Researcher: The target is the LytTR-type domain of RcoM, a CO-responsive transcriptional regulator from Rhodospirillum rubrum: VPLGLGETTEFVDTAGVIYLEADGHYSRVHTAFGHSFCPLALAELERRLDPDQFLRVHRSYIVALAHVRAFRKRESGGLLVMDTGAGDLVPIGRAQVTRLRGLLAI

The starting nanobody, numbered sequentially along its chain, is: QVQLVESGGGLVQAGGSLRLSCAASGSDFRFVYMGWYRQAPGKQRELVAAILSGGNSAYADSVKGRFTISRGNAKNTVYLQMNSLSVEDTAVYYCAAIDPSRWWDDDDDEDNYYWGQGTQVTVSS

The predicted pose of the binder on its target:
């Protein structure tokens, strides 16, 4: 799902977005059908995306809350299991495991 | 210059209720994570309740069902409704928020927090 850029950033459609991943100065948008390029960095996406639906969980990842299926604890930090076909894994750090305990509906 | 200001503490009889308020000033940004912590005499500071900007909330086991955290209409305002209070809830209650540009950061989270001055809650029997 492409995200528009220019003097004013416009989001065309975020309904299918499962998670967003940092890719240098840009971002990779993950959906059920694969991924696509977004010319916005995560910091800008964080400011523009609906905070009721999206949460930045890592310096390199924003997740759609409705598409987090599970949490797996690790010795240091954890993994969110995303609702992609492959069950993509999004890492979260030790501090974030503590902060997110009980806050995610999974 | 971000400041968190708590209010609503005081003395209350066991079984009673109090509502704590916290408002942030000195910031244009929205805090992703805000929460209430407490420190009783002789104990370590502990999380009481936390809330995300979107409304998701979590509670310490000791307060579940009795306390409710919520966001207010004003930006960066949170409340803690405290019902069925007992002597064991006596503590200084602190409002906390995490810098939104660093809230996801895996560094030591003491550096990422803004803390209020605290408000005393005392529950008498």
């Amino acid at each position: 799902v492409p995200l528009g850029l220019g003097e004013t950033t416009e989001f065309v459609d975020t309904a299918g977005v499962i998670y967003l991943e940092a890719d240098g100065h840009y971002s990779r948008v993950h959906t059920a059908f694969g991924h696509s390029f977004c010319p916005l960095a995560l910091a800008e996406l964080e400011r523009r995306l609906d905070p009721d639906q999206f949460l930045r969980v890592h310096r390199s990842y924003i997740v759609a809350l409705a598409h987090v299926r599970a949490f797996r604890k690790r010795e240091s930090g954890g993994l969110l299991v995303m609702d992609t076909g492959a069950g993509d894994l999004v890492p979260i750090g030790r501090a974030q495991v503590t902060r997110l305990r009980g806050l995610l509906a999974i | 210059q971000v400041q968190l200001v708590e209010s609503g503490g005081g003395l209350v009889q066991a079984g009673g209720s109090l509502r704590l308020s916290c408002a942030a000033s000195g910031s244009d940004f929205r805090f992703v994570y805000m929460g209430w912590y407490r420190q009783a005499p002789g104990k370590q500071r502990e999380l009481v309740a936390a809330i995300l900007s979107g409304g998701n909330s979590a509670y310490a086991d000791s307060v579940k069902g009795r306390f409710t955290i919520s966001r207010g209409n004003a930006k960066n305002t949170v409340y803690l409704q405290m019902n069925s209070l007992s002597v064991e809830d006596t503590a200084v209650y602190y409002c906390a928020a995490i810098d939104p540009s660093r809230w996801w950061d895996d560094d030591d989270d003491e550096d990422n927090y803004y803390w209020g001055q605290g408000t005393q809650v005392t529950v008498s029997s």

How does it sit?

Modeller: Its CDR2 lies against target Leu103. In CDR3, Trp103 nestles among target Leu55, Gln96, Arg99 and Leu100, while Trp104 covers target Arg56 to Arg59. All structures and outcomes here are computed, not measured, and real binding may differ.

Researcher: Take p.Asn56Leu with p.Asn112Tyr. Binder Asn56 hydrogen-bonds to target Leu103's backbone, and Asn112 grazes target Arg99. Is binding stronger or weaker?

Modeller: Neither; it is predicted to be about equal, so the start remains the working design. Leu56 rests against target Leu103, perhaps offsetting the lost hydrogen bond, while Tyr112 makes no lasting contact.

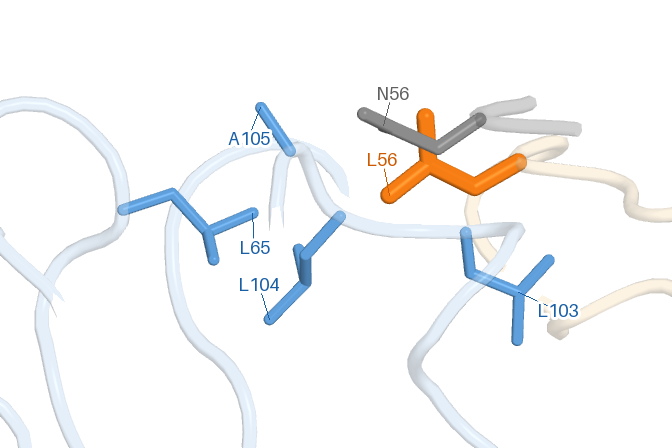
Binder p.Asn56Leu beside target Leu65 and Leu103, with the old side chain gray, the new orange and target residues blue. These views use one predicted model apiece and draw its polar contacts as dashes; the text goes by what most predictions agree on, which may be fewer bonds.

Researcher: Binder Pro100 just reaches target Glu46. Does p.Pro100Lys compromise binding?

Modeller: No, a slight improvement is predicted, and it is kept. Lys100 lies against target Glu46, where a positive charge plausibly suits the acid.

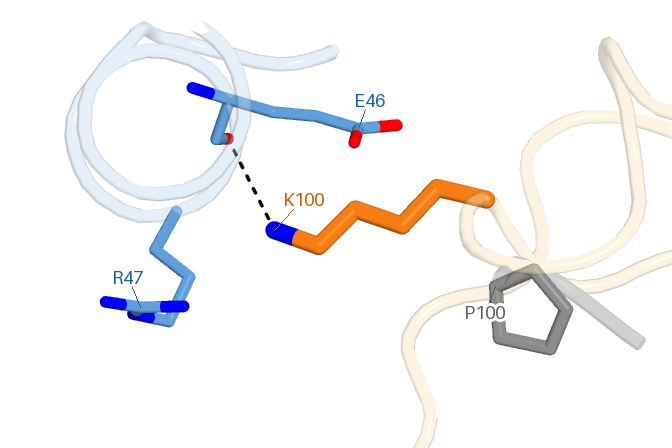
Binder p.Pro100Lys beside target Glu46 and Arg47.

Researcher: What happens with p.Ser57Thr, p.Lys100Ala and p.Trp103Phe? Binder Ser57 skims target Gly102 and Leu103, Lys100 meets target Glu46, and Trp103 supplements its packing with a hydrogen bond to target Arg56's backbone.

Modeller: Predicted binding improves, and all three carry forward. Thr57 and Ala100 keep their neighbours. Phe103 loses that hydrogen bond but still sits against target Leu55, Arg99 and Leu100. The smaller ring may fit better, though this variant cannot apportion credit.

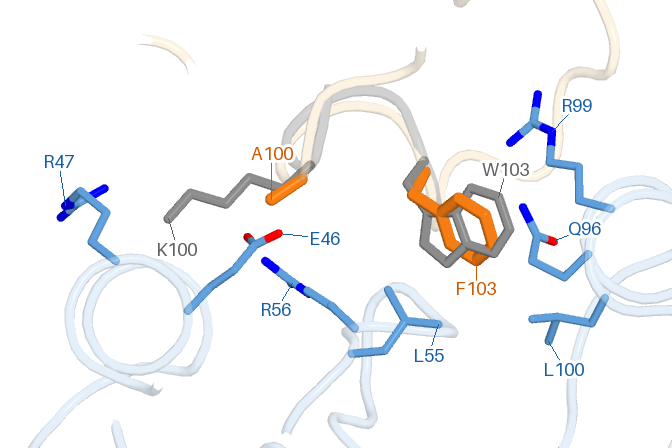
Binder p.Trp103Phe and p.Lys100Ala with target Glu46, Leu55, Arg99 and Leu100.

Researcher: Binder Ala58 rests on target Gly102 and Leu103. Does p.Ala58Gly raise, lower or preserve binding?

Modeller: It lowers predicted binding, so alanine stays. Glycine hardly reaches either residue, suggesting the methyl group supplies useful packing.

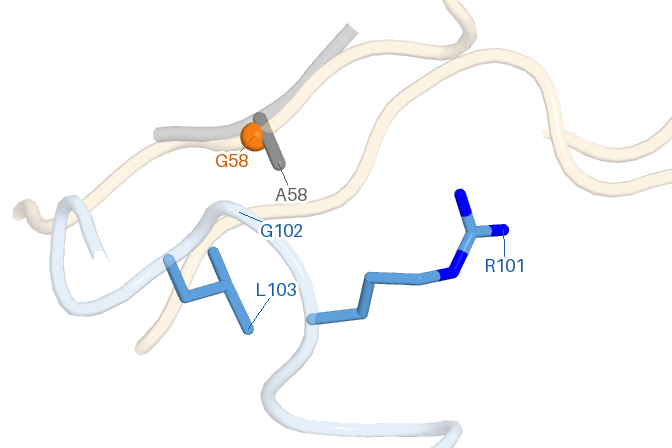
Binder p.Ala58Gly beside target Arg101, Gly102 and Leu103.

Researcher: Binder Gly54 brushes target Pro51 and Asp52. Is the p.Gly54Ser variant tighter or looser?

Modeller: Neither; modelled affinity roughly matches the working design, which stands. Serine adds only a glancing touch on target Leu65, probably too little to matter.

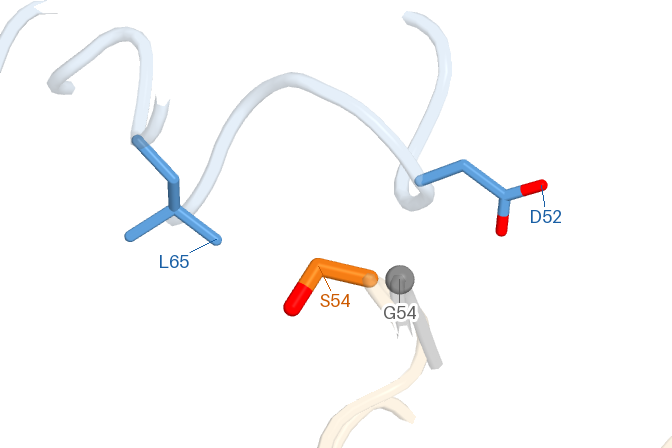
Binder p.Gly54Ser beside target Asp52 and Leu65.

Researcher: Now pair p.Gly54Ser with p.Phe29Ser. Binder Phe29 has no stable target contact. Stronger or weaker?

Modeller: Stronger, by prediction, and both join the working design. Ser29 makes no stable contact either, and Ser54 remains peripheral, but binder Arg30 gains a salt bridge and backbone hydrogen bond to target Glu46. Since Ser54 alone is neutral, Ser29 may help indirectly by letting CDR1 settle differently.

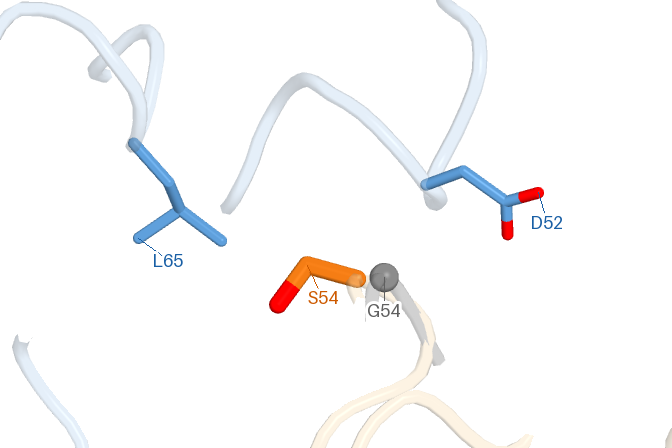
Binder p.Gly54Ser with target Asp52 and Leu65.

Researcher: Binder Leu52 leans on target Leu103, and Ser101 grazes target Glu46. Do p.Leu52Tyr and p.Ser101Tyr compromise binding?

Modeller: Yes, severely in the prediction, and neither is kept. The binder cannot be placed reliably, so contacts offer no explanation. Either bulky ring might crowd the interface.

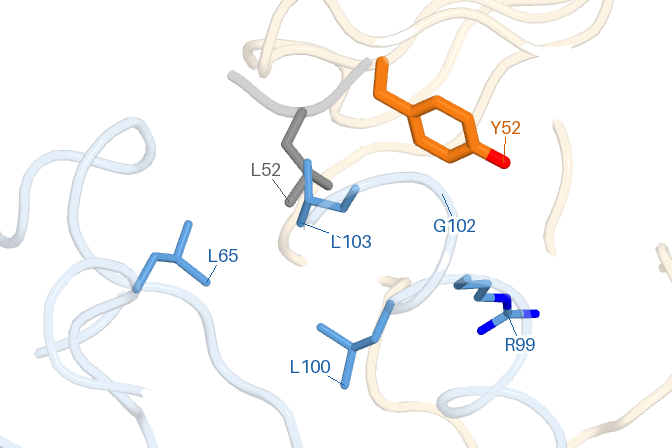
Binder p.Leu52Tyr with target Leu65, Leu100 and Leu103.

Researcher: What happens with p.Ser53Lys and p.Phe103Asn? Binder Ser53 touches target Pro51 and hydrogen-bonds to its backbone, while Phe103 covers target Leu55, Arg99 and Leu100.

Modeller: Binding is expected to deteriorate sharply, so both are dropped. No dependable pose emerges. Putting a small polar amide on that hydrophobic patch is a plausible cause, but the lysine may contribute.

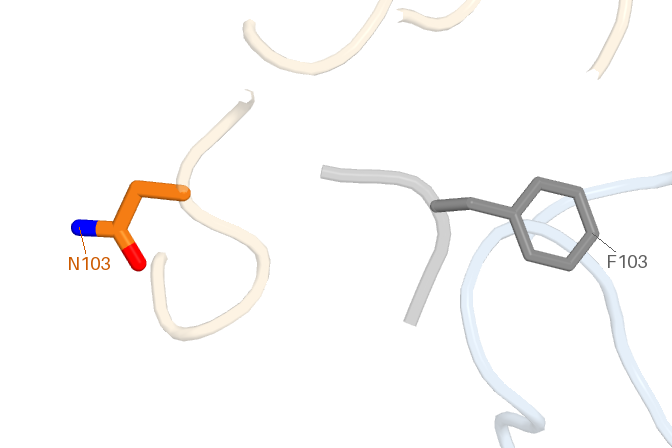
Binder p.Phe103Asn, with the previous binder overlaid on the new pose.

Researcher: Binder Asn56 now both touches target Leu103 and bonds to its backbone. Does p.Asn56Trp raise, lower or preserve binding?

Modeller: It greatly lowers predicted binding, so asparagine stays. Tryptophan reaches target Leu65, Leu103 and Ile106, but the hydrogen bond goes, as do binder Arg30's links to target Glu46. Leucine loses that hydrogen bond harmlessly in the earlier variant, so bulk shifting the binder is the likelier problem.

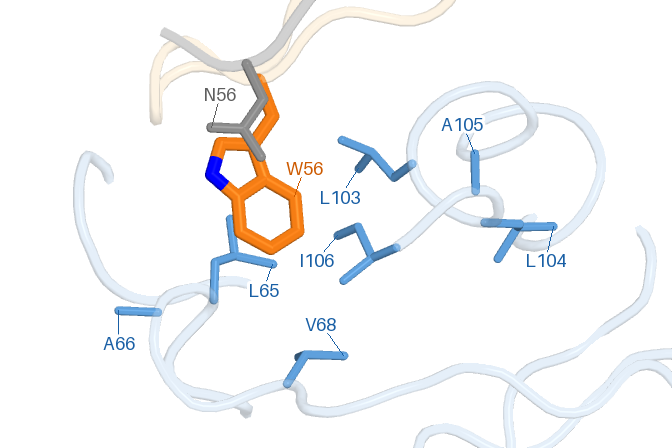
Binder p.Asn56Trp among target Leu65, Leu103 and Ile106.

Researcher: Binder Ala100 now only skims target Glu46, as Arg102 does target Arg99. With p.Ala100Pro and p.Arg102Ser, is binding tighter or looser?

Modeller: Looser, as modelled, and the working design stands. Both contacts remain faint, but salt bridges from binder Arg30 to target Glu46 and binder Asp109 to target Arg99 disappear. Either mutation might reshape CDR3.

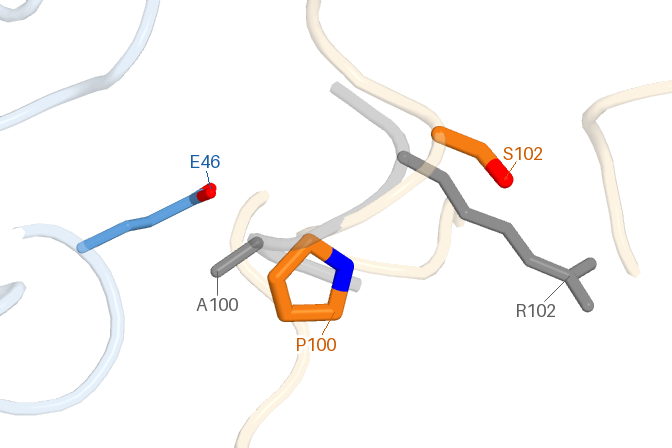
Binder p.Ala100Pro and p.Arg102Ser with target Glu46.

Researcher: Consider p.Phe103Trp alone, changing the ring on target Leu55, Arg99 and Leu100. Stronger or weaker?

Modeller: Predicted to be much weaker, so phenylalanine stays. Tryptophan regains its bond to target Arg56's backbone, yet binder Val32 and Tyr33 lose their packing on target Leu55 and Arg99, respectively. The larger ring may hold neighbouring binder residues away.

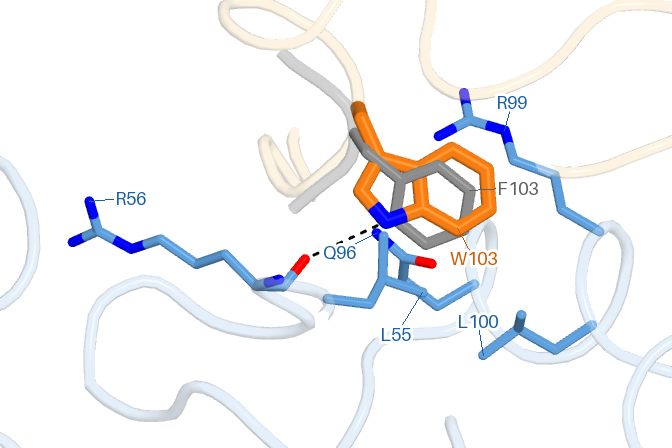
Binder p.Phe103Trp among target Leu55, Arg56, Gln96, Arg99 and Leu100.

Researcher: Binder Ser54 lightly touches target Pro51, Asp52 and Leu65. Does p.Ser54Gly compromise binding?

Modeller: No, predicted binding is about level, and Ser54 is retained. Glycine loses only the brush with target Leu65, which supports crediting binder Ser29 for the earlier gain.

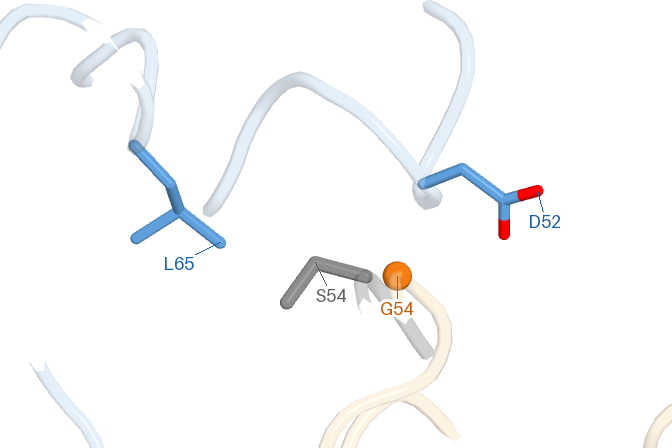
Binder p.Ser54Gly beside target Asp52 and Leu65.

Researcher: What happens with p.Ala58Ser and p.Ala100Arg? Binder Ala58 sits on target Gly102 and Leu103, and Ala100 grazes target Glu46.

Modeller: Computed binding deteriorates, and neither is adopted. Ser58 keeps its packing and bonds to target Arg101's backbone. Arg100 bonds to the backbones of target Glu46 and Arg47, but approaches the latter's positive charge, and binder Arg30 loses target Glu46. Those costs may outweigh the added bonds.

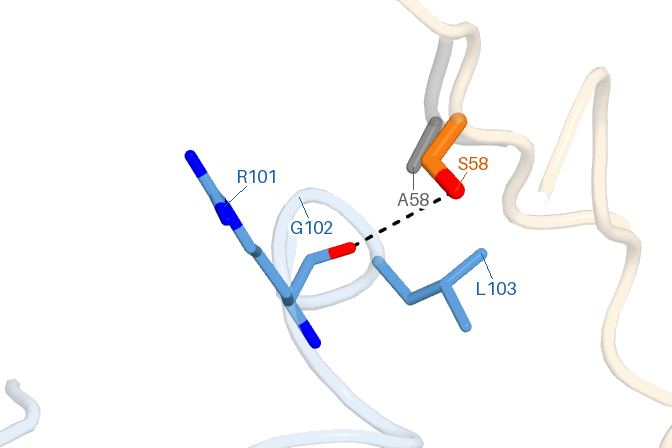
Binder p.Ala58Ser beside target Arg101, Gly102 and Leu103.

Researcher: Combine p.Ala58Ser, at target Gly102 and Leu103, with p.Phe103Trp, at the target's Leu55 patch. Is binding raised, lowered or preserved?

Modeller: Greatly lowered in the prediction, so both are discarded. Ser58 packs as alanine does, while Trp103 bonds to target Arg56's backbone but loses its own backbone bonds to target Gln96 and Arg99. Given its effect alone, tryptophan could account for the drop.

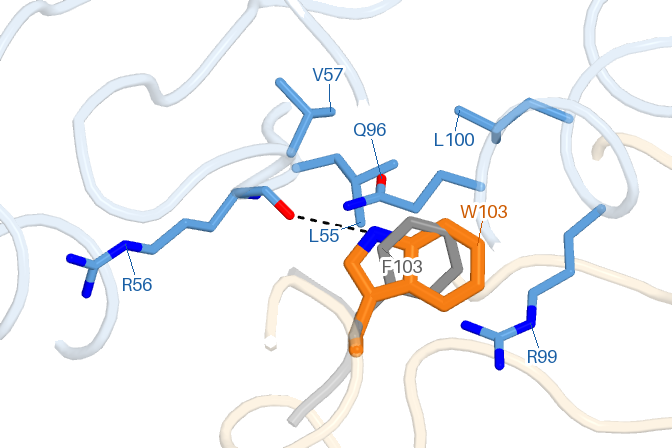
Binder p.Phe103Trp with target Leu55, Arg56, Arg99 and Leu100.

Researcher: Binder Ser53 bonds to target Pro51's backbone, and Ala100 brushes target Glu46. Is the variant with p.Ser53Arg and p.Ala100Lys tighter or looser?

Modeller: Looser, by prediction, leaving the working design unchanged. Arg53 trades that bond for a salt bridge with target Asp52, and Lys100 only skims target Glu46 and Arg47. Binder Arg30 again loses target Glu46, which may contribute.

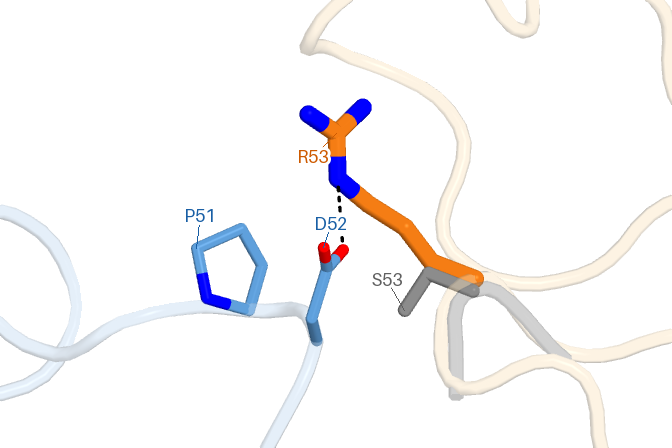
Binder p.Ser53Arg beside target Pro51 and Asp52.

Researcher: Which design is best overall?

Modeller: The one carrying p.Phe29Ser, p.Gly54Ser, p.Ser57Thr, p.Pro100Ala and p.Trp103Phe. It has a confidently modelled interface and is predicted to bind far better than the start: QVQLVESGGGLVQAGGSLRLSCAASGSDSRFVYMGWYRQAPGKQRELVAAILSSGNTAYADSVKGRFTISRGNAKNTVYLQMNSLSVEDTAVYYCAAIDASRFWDDDDDEDNYYWGQGTQVTVSS

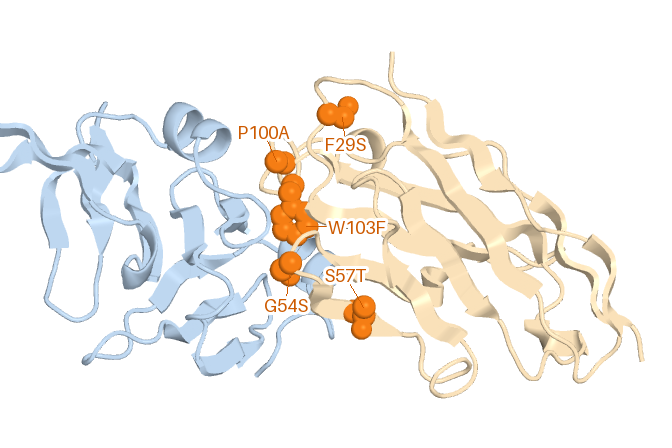
The final complex, with the target pale blue, the binder pale orange and side chains differing from the start as orange spheres.

Researcher: What does this target want from a binder?

Modeller: The predictions favor an aromatic centre, with binder Phe103 on target Leu55, Arg99 and Leu100, and binder Trp104 along target Arg56 to Arg59. Around target Leu103, they favor packing by binder Tyr33, Leu52 and Ala58, with a medium-sized residue at 56. Polar links surround these: binder Arg30 to target Glu46, binder Ser53 to target Pro51, and binder Asp109 to target Arg99.

Elsewhere in the binder, they favor serine over phenylalanine at 29 and accept glycine or serine at 54. They disfavor tryptophan at 56 or 103 and glycine at 58. Tyrosines at 52 and 101, long basic residues at 53, asparagine at 103 and replacements for Ala100 are suspect, though only from paired mutations. An added contact seems to help little when it unsettles those already there.